The target is a DUF4286 family protein from Bacteroidota.

Target sequence: MIVYNVTCNLNPSISEEWLNWMVTEHIPEVMGTGCFLEYKILKLLTESADNEGVNYAIQYTAASMSDYEKYKTFHAPILQAKTQKKYGNSILAYRSLLEIIL

Starting nanobody, numbered sequentially along its chain: EVQLVESGGGVVQPGGSLRLSCAASGFLLSTGSSYWYRQAAGIERELIASIDKDGDTTYVDSVKGRFTISRDNSENTMYLQMNSLRAEDTGLYYCAKFKVVYDPRRPRPGGYYYWGQGTLVTVSS

A model of the two together, with the target as the first chain:
Amino acid sequence: MIVYNVTCNLNPSISEEWLNWMVTEHIPEVMGTGCFLEYKILKLLTESADNEGVNYAIQYTAASMSDYEKYKTFHAPILQAKTQKKYGNSILAYRSLLEIIL
Amino acid sequence: EVQLVESGGGVVQPGGSLRLSCAASGFLLSTGSSYWYRQAAGIERELIASIDKDGDTTYVDSVKGRFTISRDNSENTMYLQMNSLRAEDTGLYYCAKFKVVYDPRRPRPGGYYYWGQGTLVTVSS
């Protein structure tokens, strides 16, 4: 299985609003595409020299690389653009793909 | 009963225009995000335009500047104005509405999409 991981670095002033929007609107819309089986939203607790603001990881589990590619090609352009339009100046997003080994 | 019904599709020459309609019944389009998808033969449905509850619109690059999504809340109808049509715009066009569903036994909201039956747009020289 594949995990689509999005790590977001946020200004603390918007983190509560963003989290509410993520949980009530954006994540349900992503899950509604049918490309993912489940999701987790995680708060990064580790401090480092590069850890400015508040960090969250959103992890979507896809059954296959093919399911992720359907999301990326046919849904992500709009859904990511909506996030960028609403919060683009206030967040940094890092995206990675992980394979579940066990 | 929740229903979405698309209309306005047809055959048009390249460079032409069409206006698609999506009439909703059984719920209000104004309560959340609504979408236009298109499906070319042999390809998965592609999300091409959205309008949210506040009227904010978003488009994929391939249609930006040519297509306009809009909503008339009094008629509970969504539209897609398509201008400068190209052969690659040929396909079946669906409207969709996402509905968030809260289950009090689950900590996370879920949801599902409602779909219309589609309206065919053919752009041919």

Every structure and binding effect described here is a computational prediction, not a measurement.

What happens when P109L replaces a proline in the binder's CDR3 loop? Predicted binding is reduced. P109 rests against the target's V23, whereas the leucine variant cannot be placed reliably on the target. Proline restricts the backbone, so it may help hold this loop in shape.

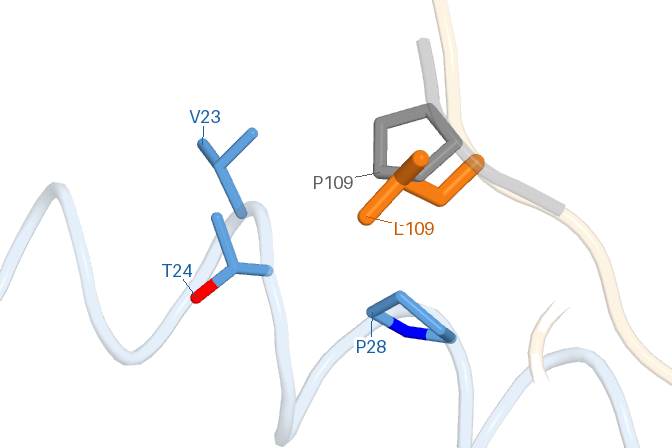
P109L near target V23, T24 and P28, with the old side chain gray, the new one orange and target residues blue. In every panel, a dashed line is a polar contact in that particular model; a bond that most other predictions lack is treated as absent in the text.

Does a negative charge in CDR2, from T58D, make a difference? Predicted binding is essentially unchanged. Aspartate keeps threonine's packing against the target's helical residues I78, A81 and K82, and adds a salt bridge to K85. The cost of stripping water from the charges may cancel their attraction.

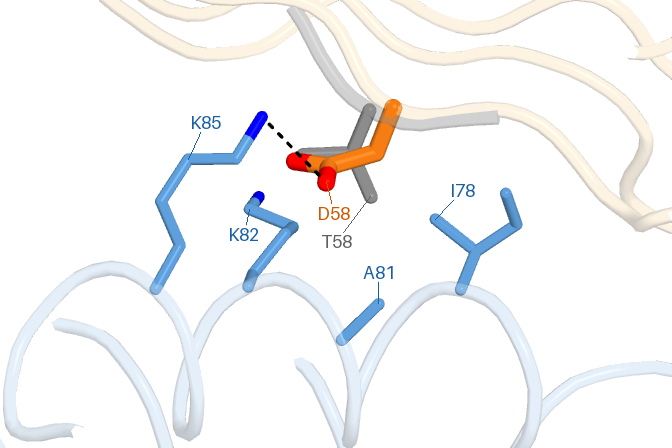
T58D with target I78, A81, K82 and K85.

How does the CDR3 pair Y102Q/G110Y fare? Predicted affinity increases, and this variant becomes the current lead. Glutamine at 102 gives up tyrosine's faint contact with target T24. At 110, where glycine has no lasting contact, tyrosine brushes target P28. Such light contacts explain little, and this variant alone cannot tell us which mutation matters.

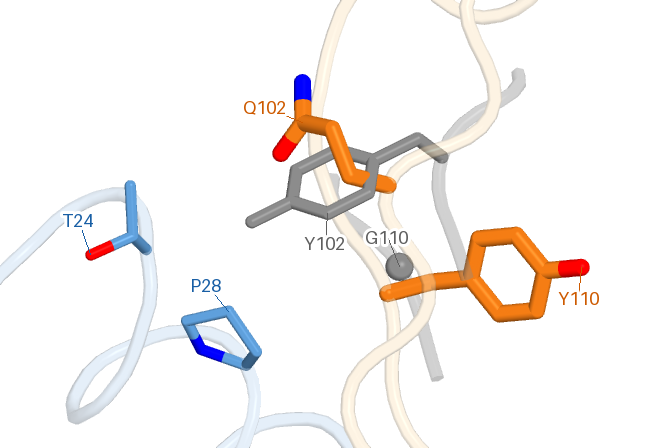
Y102Q/G110Y with target T24 and P28.

What does R108W/G111M do by placing bulky hydrophobic residues in the same loop? It brings a large predicted loss. In the current lead, R108 lies against target Y39 and hydrogen bonds to its backbone, while G111 has no stable partner. The variant has no dependable bound arrangement, and either mutation could be responsible.

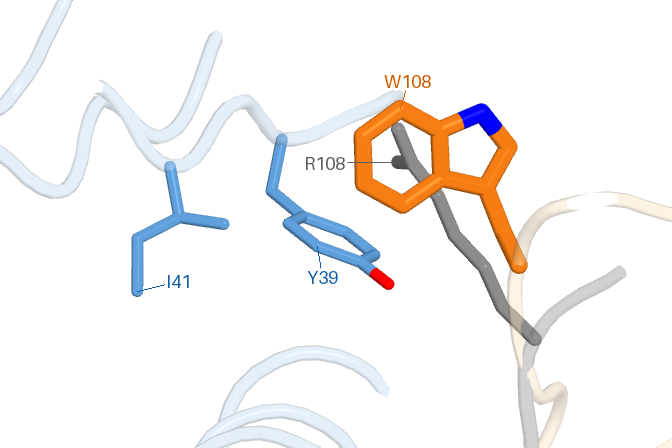
R108W with target Y39 and I41.

And if D56Y/R108Y puts a tyrosine in both CDR2 and CDR3? The variant is predicted to bind far more weakly. Binder D56 has no consistent target contact to lose, but the arginine that engages target Y39 is gone, and the binder's placement becomes uncertain. Suspicion falls on position 108, although the pair does not isolate it.

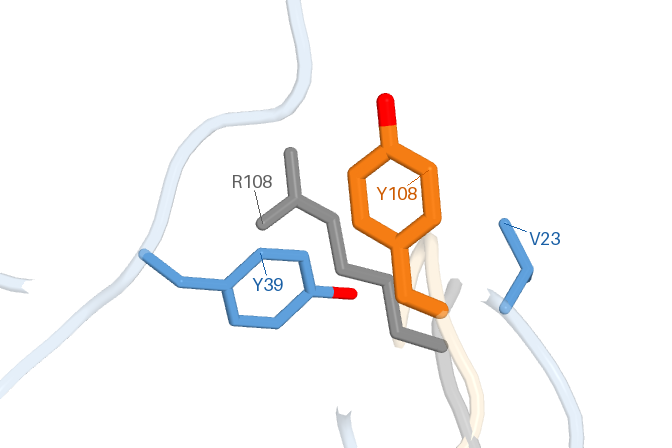
R108Y with target V23 and Y39.

Does it matter when T57I swaps a polar CDR2 side chain for a hydrophobic one? Predicted affinity stays about level. Threonine and isoleucine both hydrogen bond to target K85 through the binder's backbone. Because that bond uses main-chain atoms, it can plausibly survive a change of side chain.

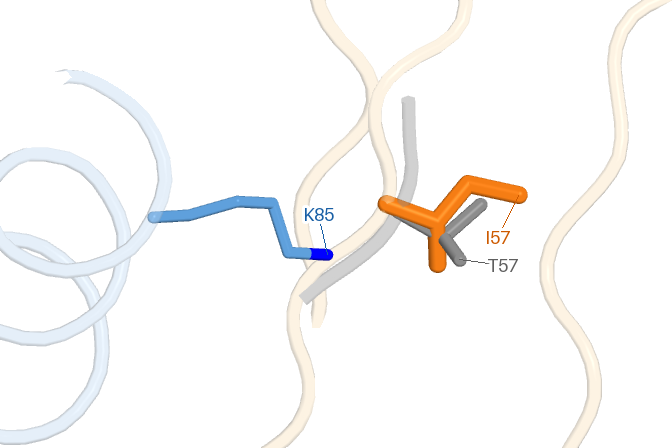
T57I with target K85.

What comes of K53R, which exchanges one positive CDR2 residue for another? There is no appreciable change in predicted binding. Lysine has no persistent target contact in the current lead, while arginine forms a salt bridge with target E25. As at position 58, an added charge pair is not enough, and the mutation is not carried forward.

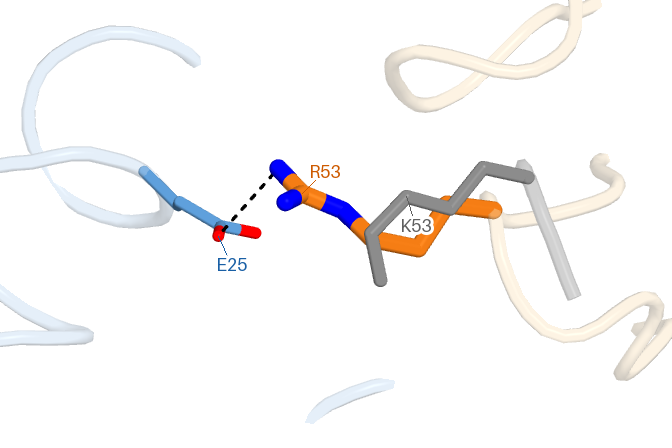
K53R with target E25.

How does the binder respond to R108I on its own? Predicted affinity decreases sharply. Isoleucine's short, branched side chain cannot donate a hydrogen bond to the backbone of target Y39, and no convincing complex emerges. With no accompanying mutation, this shows that a replacement at 108 can be enough for a large predicted loss.

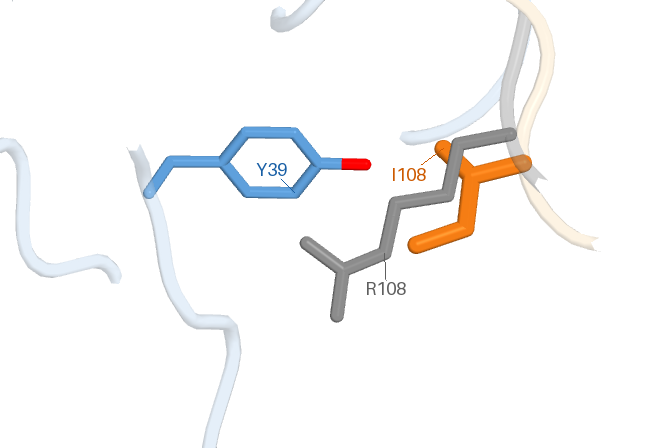
R108I with target Y39.

What if V100T introduces a hydroxyl into CDR3 with little change in size? Predicted binding is improved, and V100T joins Y102Q/G110Y in the current lead. Valine only grazes target T24, while threonine grazes both T24 and E25. A polar group may suit these polar neighbours better, though the contacts are too slight to settle the reason.

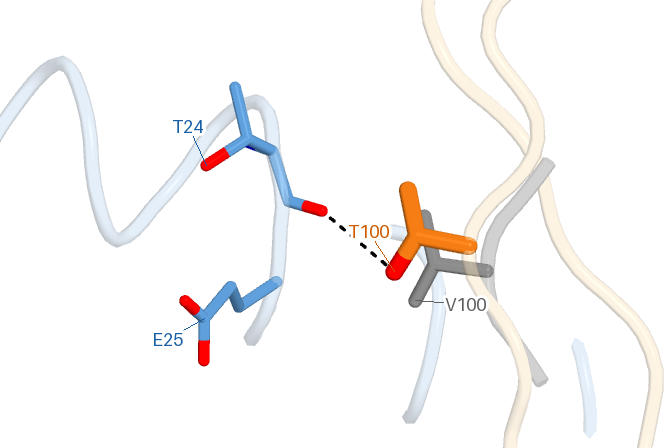
V100T with target T24 and E25.

What follows when Y113K trades a CDR3 aromatic ring for a positive charge? The result is a large predicted loss. Y113 packs against target G32 and hydrogen bonds to the backbone of E29, but the lysine variant finds no reliable position on the target. Glycine leaves room for a ring to lie close to the helix, a fit that flexible lysine probably cannot reproduce.

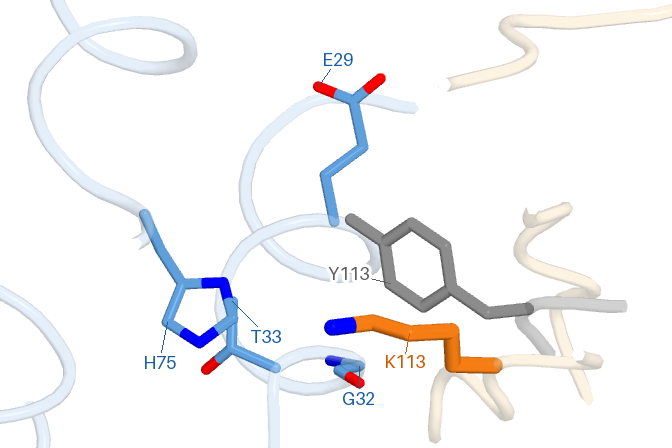
Y113K with target E29, G32, T33 and H75.

How does T58D behave now that CDR3 carries mutations? Once more, predicted binding is about the same. T58 now packs against target I78 and A81, and aspartate preserves that packing while adding the salt bridge to K85. The bridge again brings no clear benefit, so threonine stays.

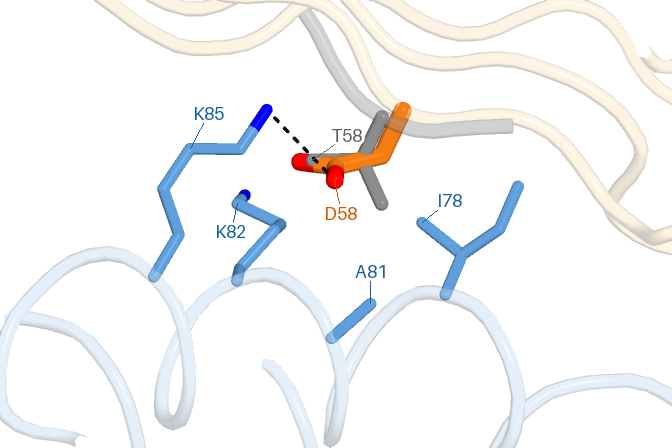
T58D beside target I78, A81, K82 and K85.

What happens when Q102Y restores the original tyrosine? Predicted affinity hardly moves, and the current lead keeps Q102. Tyrosine regains the glancing contact with target T24 that glutamine lacks. This suggests that G110Y drove the earlier paired gain, although the comparison is now made with V100T present.

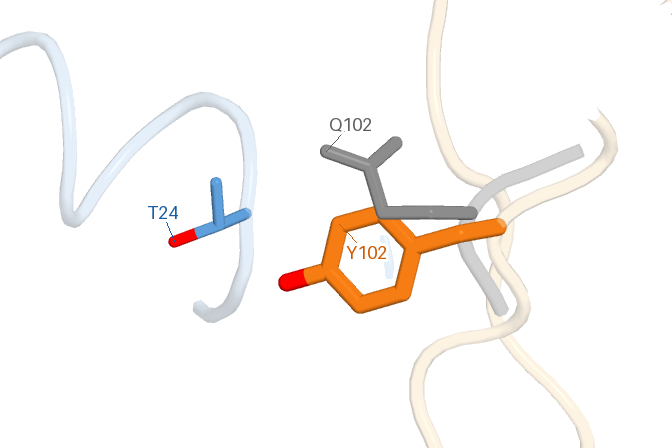
Q102Y with target T24.

How does a larger aromatic residue in CDR1, from Y35W, affect the interface? This variant is predicted to bind more weakly. Y35 hydrogen bonds to target E29 and K82, whereas tryptophan only packs against them and against I78 and L79. Elsewhere, binder S33 gains a hydrogen bond to target E29, and binder L47 loses its packing on target L79. The added bulk seems a poor substitute for a hydroxyl beside charged residues.

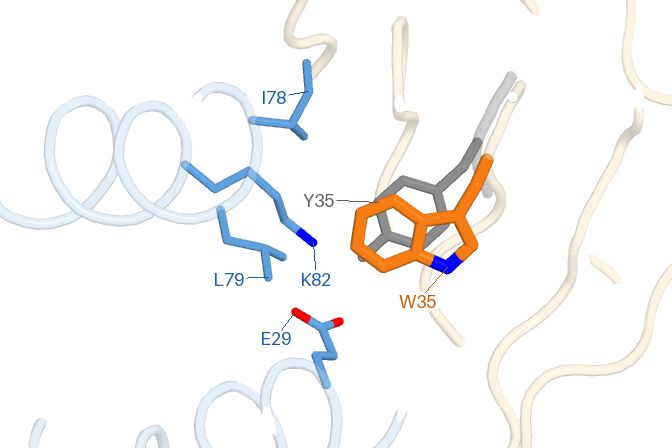
Y35W with target E29, I78, L79 and K82.

What about a small polar residue at 108, through R108N? Predicted binding is reduced. Asparagine makes a hydrogen bond to target Y39, but arginine's packing on that residue and its bond to the backbone are gone. Polarity alone appears insufficient, perhaps because asparagine lacks arginine's reach.

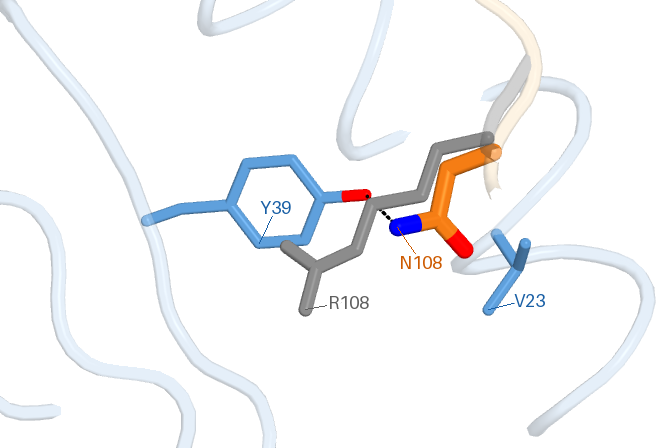
R108N with target V23 and Y39.

And how does leucine do there, in R108L? It too gives a predicted loss. Leucine retains packing against target Y39 but loses the hydrogen bond to its backbone. Read alongside asparagine, this suggests that arginine is favored for combining a long packing surface with a hydrogen-bonding tip, though its charge may also count.

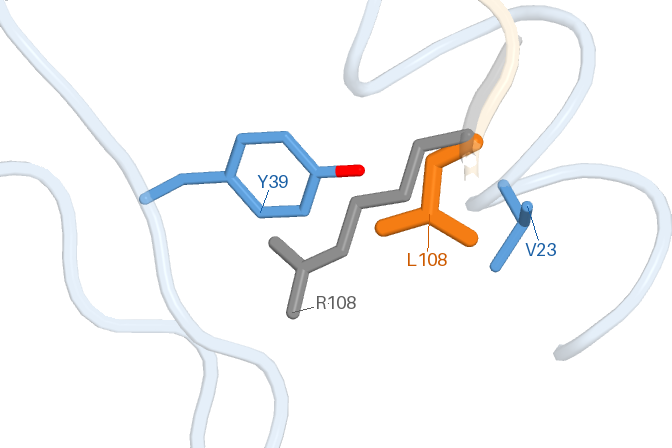
R108L with target V23 and Y39.

What is the effect of the neighbouring CDR2 mutations T58D/Y59F? Predicted binding is effectively unchanged, and neither is kept. D58 again packs against target I78 and A81 and pairs with K85, while F59 skims I78 just as tyrosine does. Meanwhile, binder R108 loses its hydrogen bond and packing with target Y39. The contacts do not explain why this carries no net penalty, which is a reason not to credit arginine's value wholly to Y39.

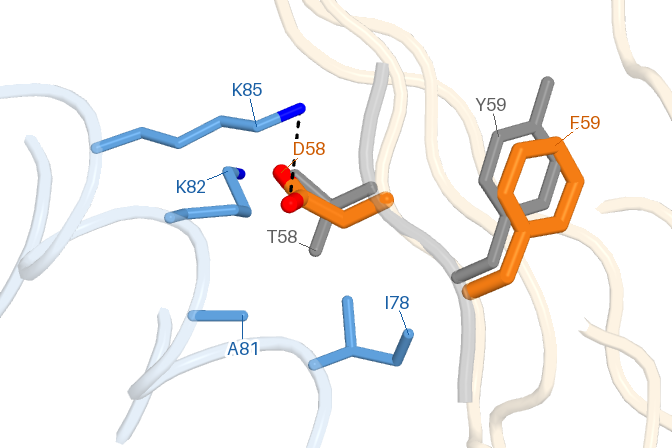
T58D/Y59F with target I78, A81, K82 and K85.

What does F98L do by replacing a CDR3 ring with a smaller hydrophobic side chain? The variant is predicted to bind far more tightly and becomes the current lead. Leucine sits against target P28 and E29, as phenylalanine does, so the differences lie around it. New hydrogen bonds link binder S33 to target E29, binder S50 to target K82, and the backbone of binder P109 to target Y39, while binder Y35 loses its bond to K82. The smaller residue may let the surrounding loops settle more closely onto the target.

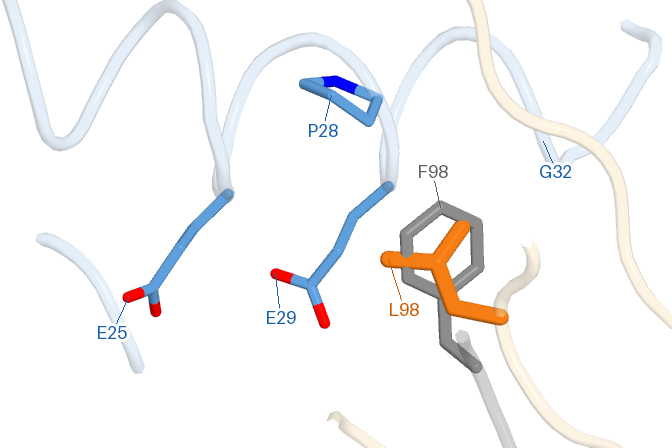
F98L with target E25, P28, E29 and G32.

The best design overall carries F98L/V100T/Y102Q/G110Y, with a confidently modelled interface and a large predicted gain over the starting nanobody.

Final sequence: EVQLVESGGGVVQPGGSLRLSCAASGFLLSTGSSYWYRQAAGIERELIASIDKDGDTTYVDSVKGRFTISRDNSENTMYLQMNSLRAEDTGLYYCAKLKTVQDPRRPRPYGYYYWGQGTLVTVSS

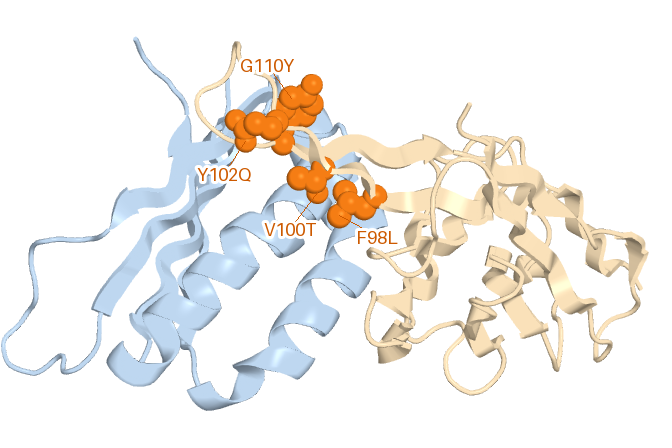
The whole final complex, with the target pale blue, the binder pale orange and the side chains of F98L/V100T/Y102Q/G110Y as orange spheres.

Against this target, the predictions favor a binder that surrounds target E29 and K82 with hydroxyl groups, here from S33, Y35 and S50. Along the target helix spanning T24 to G32, they prefer leucine to phenylalanine at binder position 98, threonine to valine at 100, and tyrosine at 113 and probably 110. At the target strand bearing Y39, they favor arginine at binder position 108 with proline beside it.

The nanobody's framework carries another part of the modelled interface, although no variant tests it. Binder Y37, I43, E46, L47 and V60 cover the largely hydrophobic patch of target F74, H75, I78 and L79, while binder E44 pairs with target K70. In CDR2, position 57 holds target K85 through its backbone and accepts threonine or isoleucine, and position 58 packs against the same helix as either threonine or aspartate.

The predictions argue against replacing binder R108, and against leucine at 109, lysine at 113 or tryptophan at 35. Salt bridges added through T58D or K53R leave predicted affinity about where it is. What they favor is well-fitting side chains that leave room for the surrounding hydrogen bonds.